# Antibody candidates against a DUF952 domain-containing protein

The target was a DUF952 domain-containing protein from Granulosicoccus.

Target sequence: MSEIARIFHIAQSADILPLDQGKDYRCASLDTEGFIHCCDQRQLSGVVSRYYNENDAVQLMIIEVDKIEAPLILENTVGGAELFPHIYGPINASCIIDVVPFGIHSDERMGLFE

Starting antibody Fv, heavy chain (HC) and light chain (LC), each numbered sequentially: VH: QVQLLQSGAELVRPGASVTLSCKASGYDFAKSWTHWVKQTPVRGLDWIGAFHPKYEAVASNQKVKGRAILTADKSSSTAYMELRSLTSEDSAVYYCTRFGKDPELRVWGTGTTVTVSS VL: DVLMTQTPLSLPVSLGGQASISCRSSQSLLDYHGDNALEWYLQKPGQSPKLLIYKASNRLSGVPDRFSGSGSGTDFTLKISRVETEDLGVYYCFQNLHVPWTFGGGTKLEIK

Structure prediction before any mutation:
């Protein structure tokens, strides 16, 4: 998909701290499901509305697809028709374009990544 | 010359709050985590948490949740830790530190002594 | 939380002798890249802690080669050969893999 250059991951604040030590990003789903949940731009608002807990401190991770080292698979693992990008391994720091603050109702922030 | 300049000693009453400051120079403060570490003679060193100004991200020890609030002012390159509802167990030396991935560039502040007196 | 158990708590040594400090973690400190996220710090009286060893065995520049770190996973050792007066203070092990990051309880190195 040469036109899909970026995918997004909603990260917990504590999970991004190891990046400061030169370590790859990991979150709980890698241990429990074997992959890290991502989405493209169009899917982001739907993911936020379904899975965001208002008490969670979260950040939006912007990922450059061409630099991802772990396997990236577009698939549906939750019973719907829509395919989502899943990363089957830790996210290497070198593919992370940016990490930005993410509000649960910040439609303006979602538009900044088009 | 990376430096962390910490605020001076604090004498405070139980139940009050105190805010400690840590002014950074010599590196990109807004794109770095600033960490806070508590030291007492009995318990030694305890990691409190860290704040990243650009990400607006916090990671903290659950033992201090709701009592230690970590913030920063990017324009002054200053990290802050507010300690609320102080008890005598909060009497300690508090360090700010930069735990970067390059171990040669790590630096600790000189510490701020907080004394909570009855 | 990862518990870091450091022994002994107090370690008297003769000048020129050897010291050995143990640090054990309740969880593996081996990261995805095969590096151990274990560090050793020395705090001299009246000073802030200073890094000596990172990734279990790598000496920071300027640290004498009489300091050596070893171990992997959950068991780690700091050895100091030919102890000098400048080596006195409290040694801490520290893990930075699992949040919250945790320190060992410290080992006070002193001359007997």
């Amino acid at each position: 998909m040469s036109e899909i250059a970026r995918i997004f991951h909603i990260a917990q604040s504590a999970d991004i701290l190891p990046l400061d030590q030169g370590k790859d990003y990991r979150c709980a789903s890698l241990d429990t499901e074997g992959f890290i949940h991502c989405c493209d731009q169009r899917q982001l608002s739907g993911v936020v509305s379904r899975y965001y807990n208002e008490n969670d401190a979260v950040q939006l991770m912007i990922i450059e697809v061409d630099k991802i080292e772990a396997p990236l698979i577009l698939e549906n693992t939750v019973g719907g028709a829509e395919l989502f990008p899943h990363i089957y391994g830790p996210i290497n720091a070198s593919c992370i374009i940016d990490v930005v603050p993410f509000g649960i109702h910040s439609d303006e922030r979602m538009g900044l990544f088009e | 010359q990376v430096q962390l300049l910490q605020s001076g000693a604090e004498l405070v009453r139980p139940g009050a709050s105190v805010t400690l400051s840590c002014k950074a120079s010599g590196y990109d403060f807004a794109k770095s985590w600033t960490h806070w570490v508590k030291q007492t003679p009995v318990r030694g060193l305890d990691w409190i948490g860290a704040f990243h100004p650009k990400y607006e991200a916090v990671a903290s020890n659950q033992k201090v949740k709701g009592r230690a609030i970590l913030t920063a002012d990017k324009s002054s390159s200053t990290a802050y830790m507010e300690l609320r509802s102080l008890t005598s167990e909060d009497s300690a030396v508090y360090y700010c530190t930069r735990f970067g991935k390059d171990p040669e560039l790590r630096v600790w502040g000189t510490g701020t002594t907080v004394t909570v007196s009855s | 939380d990862v518990l870091m158990t450091q022994t002994p708590l107090s370690l008297p040594v003769s000048l020129g002798g050897q010291a050995s400090i143990s640090c054990r973690s309740s969880q593996s400190l081996l990261d995805y890249h095969g590096d151990n996220a274990l560090e050793w710090y020395l705090q001299k009286p009246g000073q802030s802690p200073k890094l000596l060893i990172y990734k279990a065995s790598n000496r920071l520049s300027g640290v004498p080669d009489r300091f050596s770190g070893s171990g992997s996973g959950t068991d780690f050792t700091l050895k100091i050969s030919r102890v000098e007066t400048e080596d006195l203070g409290v040694y801490y092990c520290f893990q930075n893999l699992h949040v919250p990051w945790t320190f060992g309880g410290g080992t006070k190195l002193e001359i007997k």

The structures and the binding calls below all came from computation; none was measured.

## The CDR-H2 face

The first candidate changed the starting binder by HC Y55V/G100Y. HC Tyr55, in CDR-H2, had packed on target Ile16 and Val99; HC Gly100, in CDR-H3, only grazed target Asp20 and Gln21. What followed for predicted binding was a severe impairment, so the starting design remained the incumbent. Val55 kept Val99 but exchanged Ile16 for target Gln59, and Tyr100 made no firmer contact than glycine had. These small shifts do not explain so large a drop, nor do they show which change caused it.

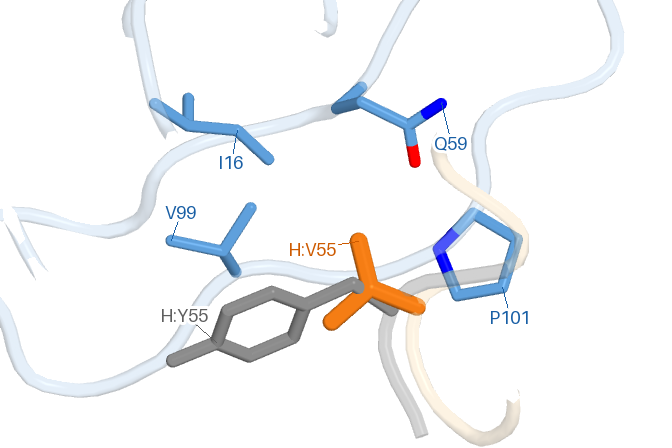
Close-up of HC Y55V with target Ile16, Gln59, Val99 and Pro101; the old side chain is gray, the new one orange and the target blue. The close-ups each come from a single predicted structure, whose polar contacts are dashed; a bond that most other predictions lack is treated as absent in the text.

The next candidate carried HC K54R/E56S, also in CDR-H2. Lys54 had formed a salt bridge with target Asp98, while Glu56 had packed on target Pro101 and held Gln59 through a backbone hydrogen bond. The modelled interaction matched that of the incumbent, which was kept. Arg54 preserved the salt bridge, as its like charge would suggest. Ser56 kept the backbone bond but lost Pro101, a loss perhaps offset by new contacts nearby, including a hydrogen bond from HC His35 to target Asp20.

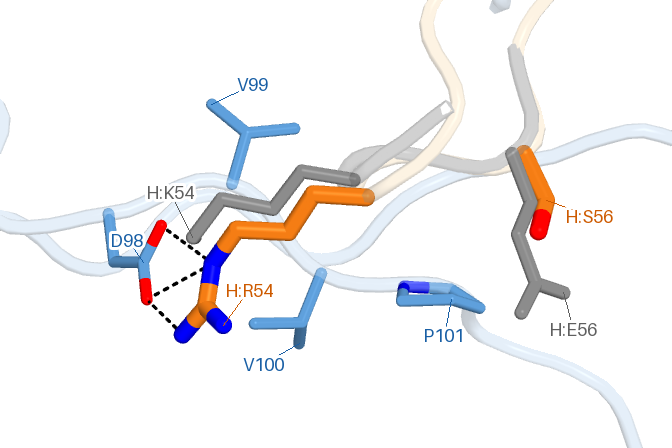
Close-up of HC K54R/E56S with target Asp98, Val99, Val100 and Pro101.

HC A59Y enlarged a small CDR-H2 residue that had packed on target Ala14 and Leu17, both on a helix. Taken on its own, the change appeared binding-neutral in the prediction, and the incumbent stood. Tyr59 packed on the same two residues. Around it, HC His35 gained a hydrogen bond to target Asp20 but lost its packing on Leu17, and LC Leu97 came away from target Lys23. Gains and losses probably cancelled.

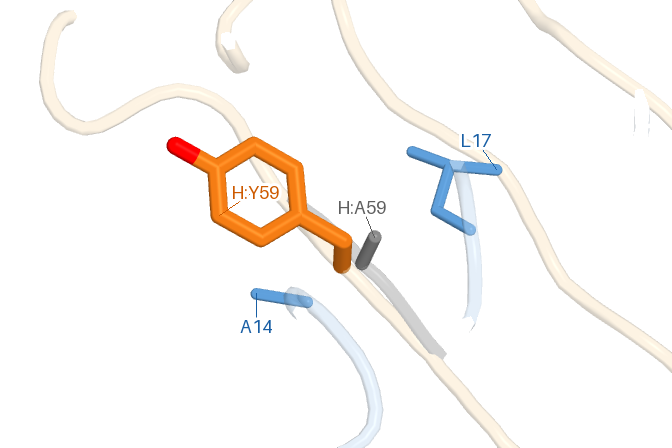
Close-up of HC A59Y with target Ala14 and Leu17.

## CDR-H3 and the light-chain edge

The following candidate combined HC K101Q with LC D31Y. HC Lys101, in CDR-H3, had shared a backbone-to-backbone hydrogen bond with target Asp20 and packed on Gln21 and Gly22. LC Asp31, in CDR-L1, had come only lightly near target Lys23. For this binder, the pair was predicted to hinder binding plainly, and it was dropped. Gln101 kept every listed contact of Lys101. Tyr31 packed on Lys23, but neighboring LC His33 lost both its hydrogen bond to target Asp24 and its packing there. That loss may have contributed, though the two changes were not separated.

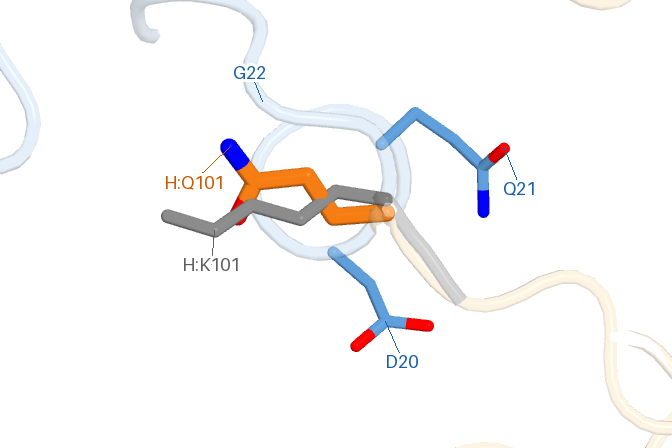
Close-up of HC K101Q with target Asp20, Gln21 and Gly22.

In CDR-L3, LC L97I altered a residue that had packed on target Lys23. What followed for predicted binding was no net effect, and the incumbent was retained. Ile97 left Lys23 and made only slight contact with target Pro18, so the original packing probably contributed little.

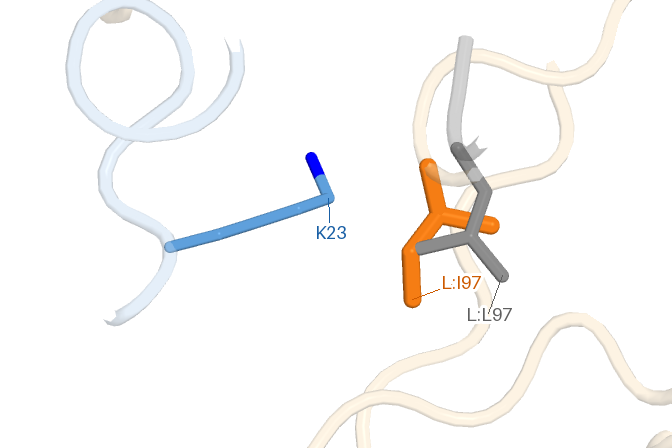
Close-up of LC L97I with target Lys23.

Two CDR-H3 residues facing target Gln21 were then changed together, HC F99L/R106Y. Phe99 had reached Gln21 through a backbone hydrogen bond, and Arg106 through a hydrogen bond of its own. The candidate's predicted interaction was on a par with the incumbent's, and neither change was carried forward. Leu99 kept the backbone bond. Tyr106 hardly met Gln21, but HC Gly100 gained a backbone hydrogen bond to it, which may have made up the difference.

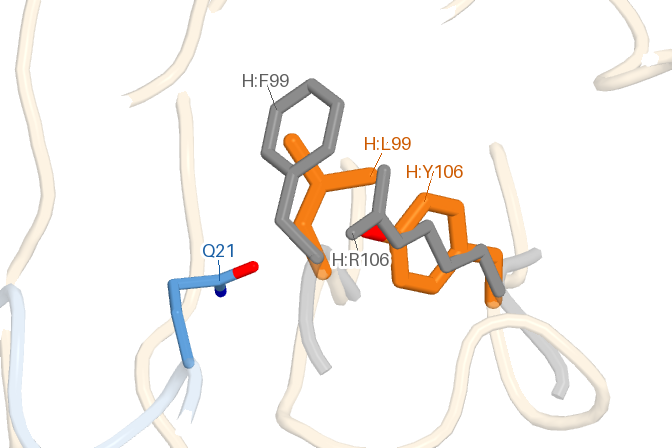
Close-up of HC F99L/R106Y with target Gln21.

## Position 55 of the heavy chain

HC Y55F returned to the residue packed on target Ile16 and Val99, removing only its hydroxyl. Taken on its own, the change appeared neutral for predicted binding, and the incumbent stayed. Phe55 packed on the same pair. Since no hydrogen bond had been seen from the hydroxyl, the ring probably did the work here.

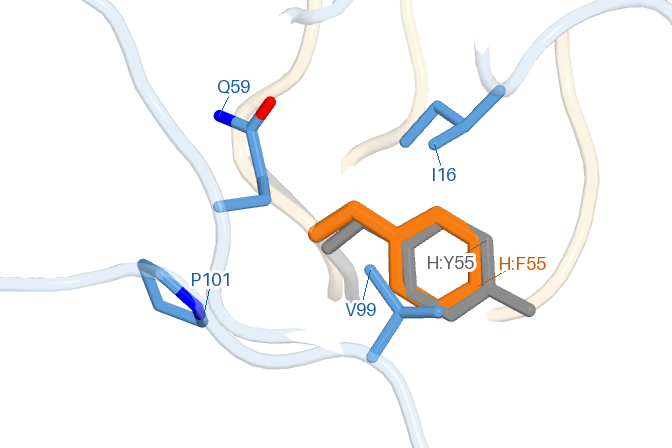
Close-up of HC Y55F with target Ile16, Gln59, Val99 and Pro101.

HC Y55L replaced the same ring with a branched aliphatic chain. For this binder, the change was predicted to be binding-neutral, and the incumbent was unchanged. Leu55 let go of Ile16 but packed on target Val99, Val100 and Pro101. That wider greasy contact may have balanced other losses, among them the salt bridge between HC Lys54 and target Asp98. Losing Ile16 is therefore unlikely, by itself, to account for the drop seen with Y55V/G100Y.

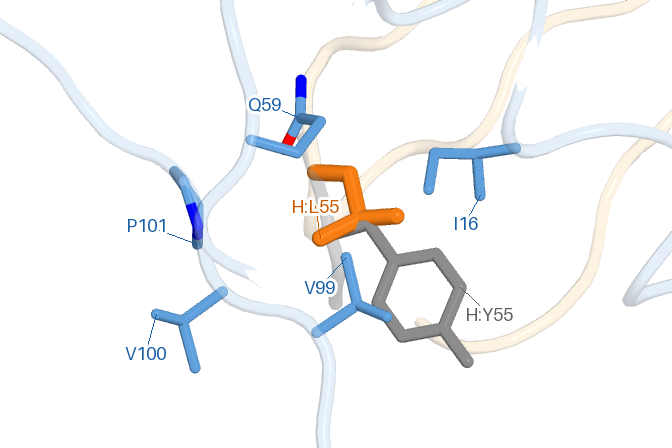
Close-up of HC Y55L with target Ile16, Gln59, Val99, Val100 and Pro101.

## The ring in CDR-L3 and its neighbors

LC W101F exchanged one aromatic residue for a smaller one. Trp101 had packed on target Leu17 and Gln21. What followed was a plain enhancement of predicted binding, and this candidate became the incumbent. Phe101 held the same two residues, while HC His35 gained a hydrogen bond to target Asp20, HC Ala50 packed on Leu17 and LC Asp31 packed on target Lys23. The smaller ring may have let these neighbors settle closer.

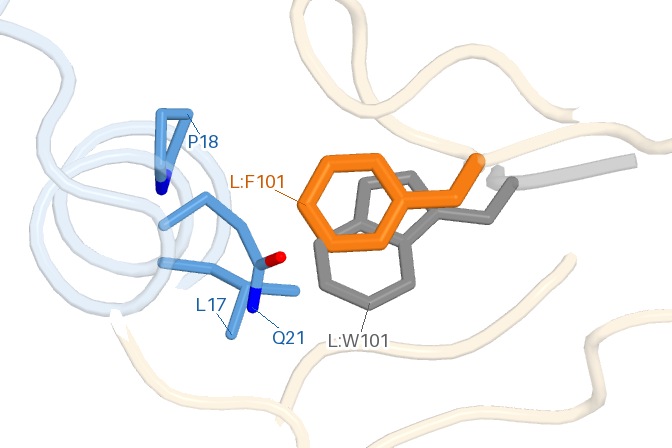
Close-up of LC W101F with target Leu17, Pro18 and Gln21.

Next came HC F99H with LC Y32L. In the new incumbent, HC Phe99 only brushed target Asp20 and Gln21, while LC Tyr32, in CDR-L1, packed on target Pro90. The modelled interaction was plainly stronger than the incumbent's, and both changes were carried forward. His99 formed a backbone hydrogen bond and a further hydrogen bond to Gln21; Leu32 still packed on Pro90. A polar side chain facing polar Gln21 is a likely benefit, but the pair was not tested apart.

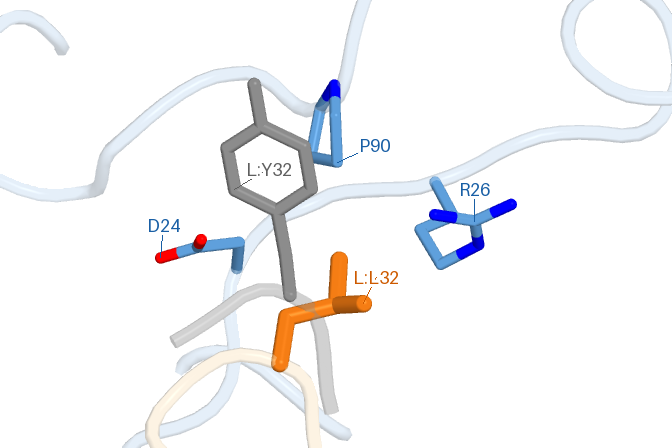
Close-up of LC Y32L with target Asp24, Arg26 and Pro90.

## CDR-H2 and CDR-L1 revisited

HC Y55R placed a positive charge where Tyr55 packed on target Ile16 and Val99. Taken on its own, the change appeared to disfavor predicted binding plainly, and it was not kept. Arg55 still packed on both residues and gained a salt bridge with target Asp20, yet the salt bridge from HC Lys54 to target Asp98 disappeared. A charged side chain probably suits this largely hydrophobic spot poorly, even with a partner in reach.

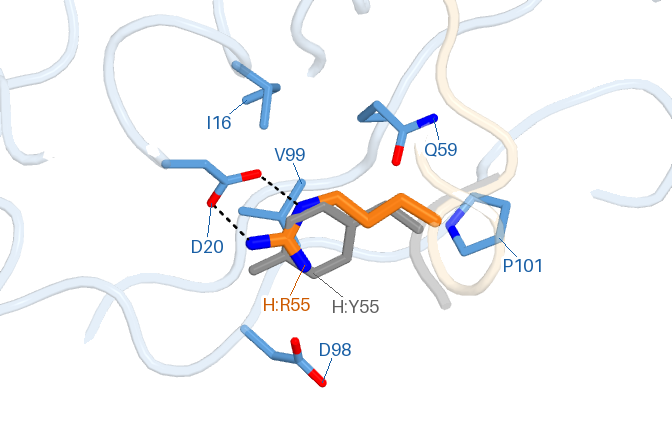
Close-up of HC Y55R with target Ile16, Asp20, Gln59, Asp98, Val99 and Pro101.

The next candidate paired HC A57Y with LC L32Y. Ala57 had packed on target Ser13 and Gln59, and Leu32 on Pro90. For this binder, the pair was predicted to hinder binding severely, and the incumbent remained. Tyr57 added packing on Ile16 and a hydrogen bond to the backbone of Val99, and Tyr32 kept Pro90. However, HC Trp33 and Tyr55 both lost Ile16, and Lys54 lost its salt bridge with Asp98. The bulk of Tyr57 probably displaced these neighbors, although the combined test leaves some doubt.

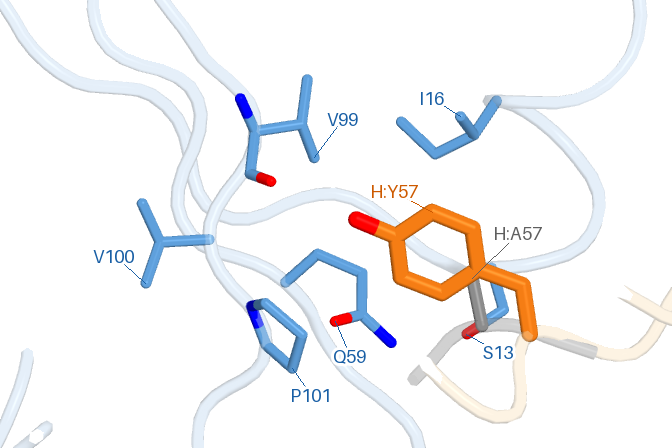
Close-up of HC A57Y with target Ser13, Ile16, Gln59, Val99, Val100 and Pro101.

HC V58T was then combined with LC L32D. Val58 had lightly touched target Ser13 and Ala14, while Leu32 packed on Pro90. What followed was a plain enhancement of predicted binding, and the pair entered the incumbent. Thr58 formed a backbone hydrogen bond to Ser13. Asp32 kept Pro90 and added a salt bridge with target Arg26, which probably outweighed its like charge near target Asp24. The share of each change is unknown.

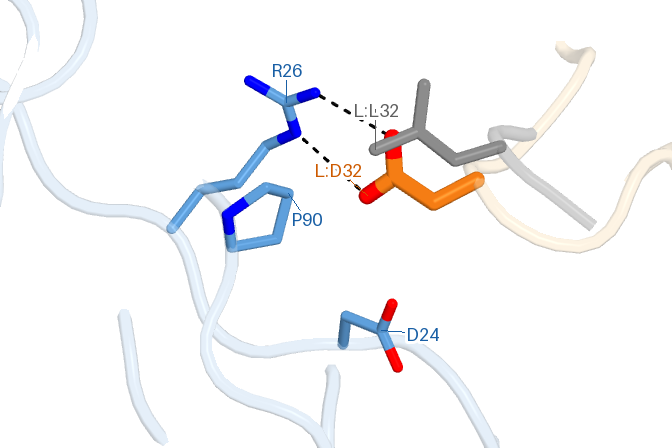
Close-up of LC L32D with target Asp24, Arg26 and Pro90.

LC L97Y put an aromatic ring where Leu97 packed on target Lys23. The predicted interaction matched the incumbent's, which was kept. Tyr97 packed on Lys23 as leucine had, so the added ring brought no evident advantage.

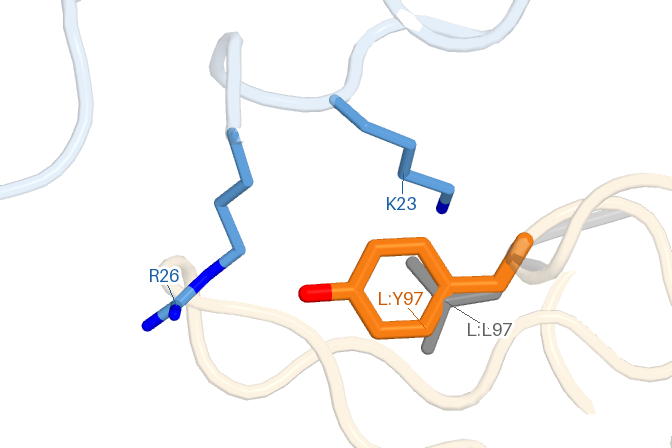
Close-up of LC L97Y with target Lys23 and Arg26.

## The final design

The overall best design carried HC V58T/F99H and LC Y32D/W101F, and its binding was predicted to be far stronger than that of the starting design.

Final sequence: VH: QVQLLQSGAELVRPGASVTLSCKASGYDFAKSWTHWVKQTPVRGLDWIGAFHPKYEATASNQKVKGRAILTADKSSSTAYMELRSLTSEDSAVYYCTRHGKDPELRVWGTGTTVTVSS VL: DVLMTQTPLSLPVSLGGQASISCRSSQSLLDDHGDNALEWYLQKPGQSPKLLIYKASNRLSGVPDRFSGSGSGTDFTLKISRVETEDLGVYYCFQNLHVPFTFGGGTKLEIK

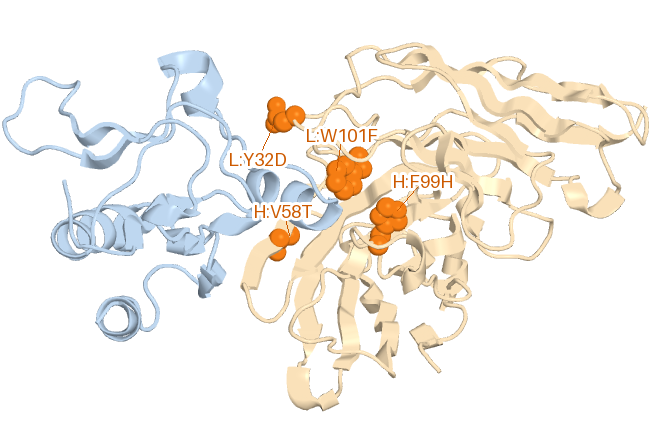
The whole final complex, with the target pale blue, the binder pale orange and the side chains that differ from the start as orange spheres.

## What this target wants from a binder

The predictions favor a hydrophobic core around target Leu17, lined by HC Trp33, Trp47, Ala50 and Ala59 and by LC Val99 and Phe101. At LC 101, phenylalanine was preferred to tryptophan.

HC 55 needs a sizeable hydrophobic or aromatic side chain: Tyr, Phe and Leu were equivalent, while Arg was worse. Valine remains doubtful, having been tried only alongside G100Y. HC 57 is best kept small, though the tyrosine there was also tested in a pair.

Around the core, polar partners appear useful: histidine at HC 99 for target Gln21, and aspartate at LC 32 for Arg26. Both arrived in pairs, as did threonine at HC 58, so their separate worth is unproven. A positive charge at HC 54 suits Asp98, although Y55L lost that salt bridge without a predicted penalty. LC Asp31, beside Lys23, is worth keeping, with the same caution about paired changes.

HC 59 and LC 97 tolerated every replacement tried and offer little to gain. What to avoid is a charge at HC 55 and, probably, bulk at HC 57: both brought new contacts, yet disturbed others and were predicted to bind less well.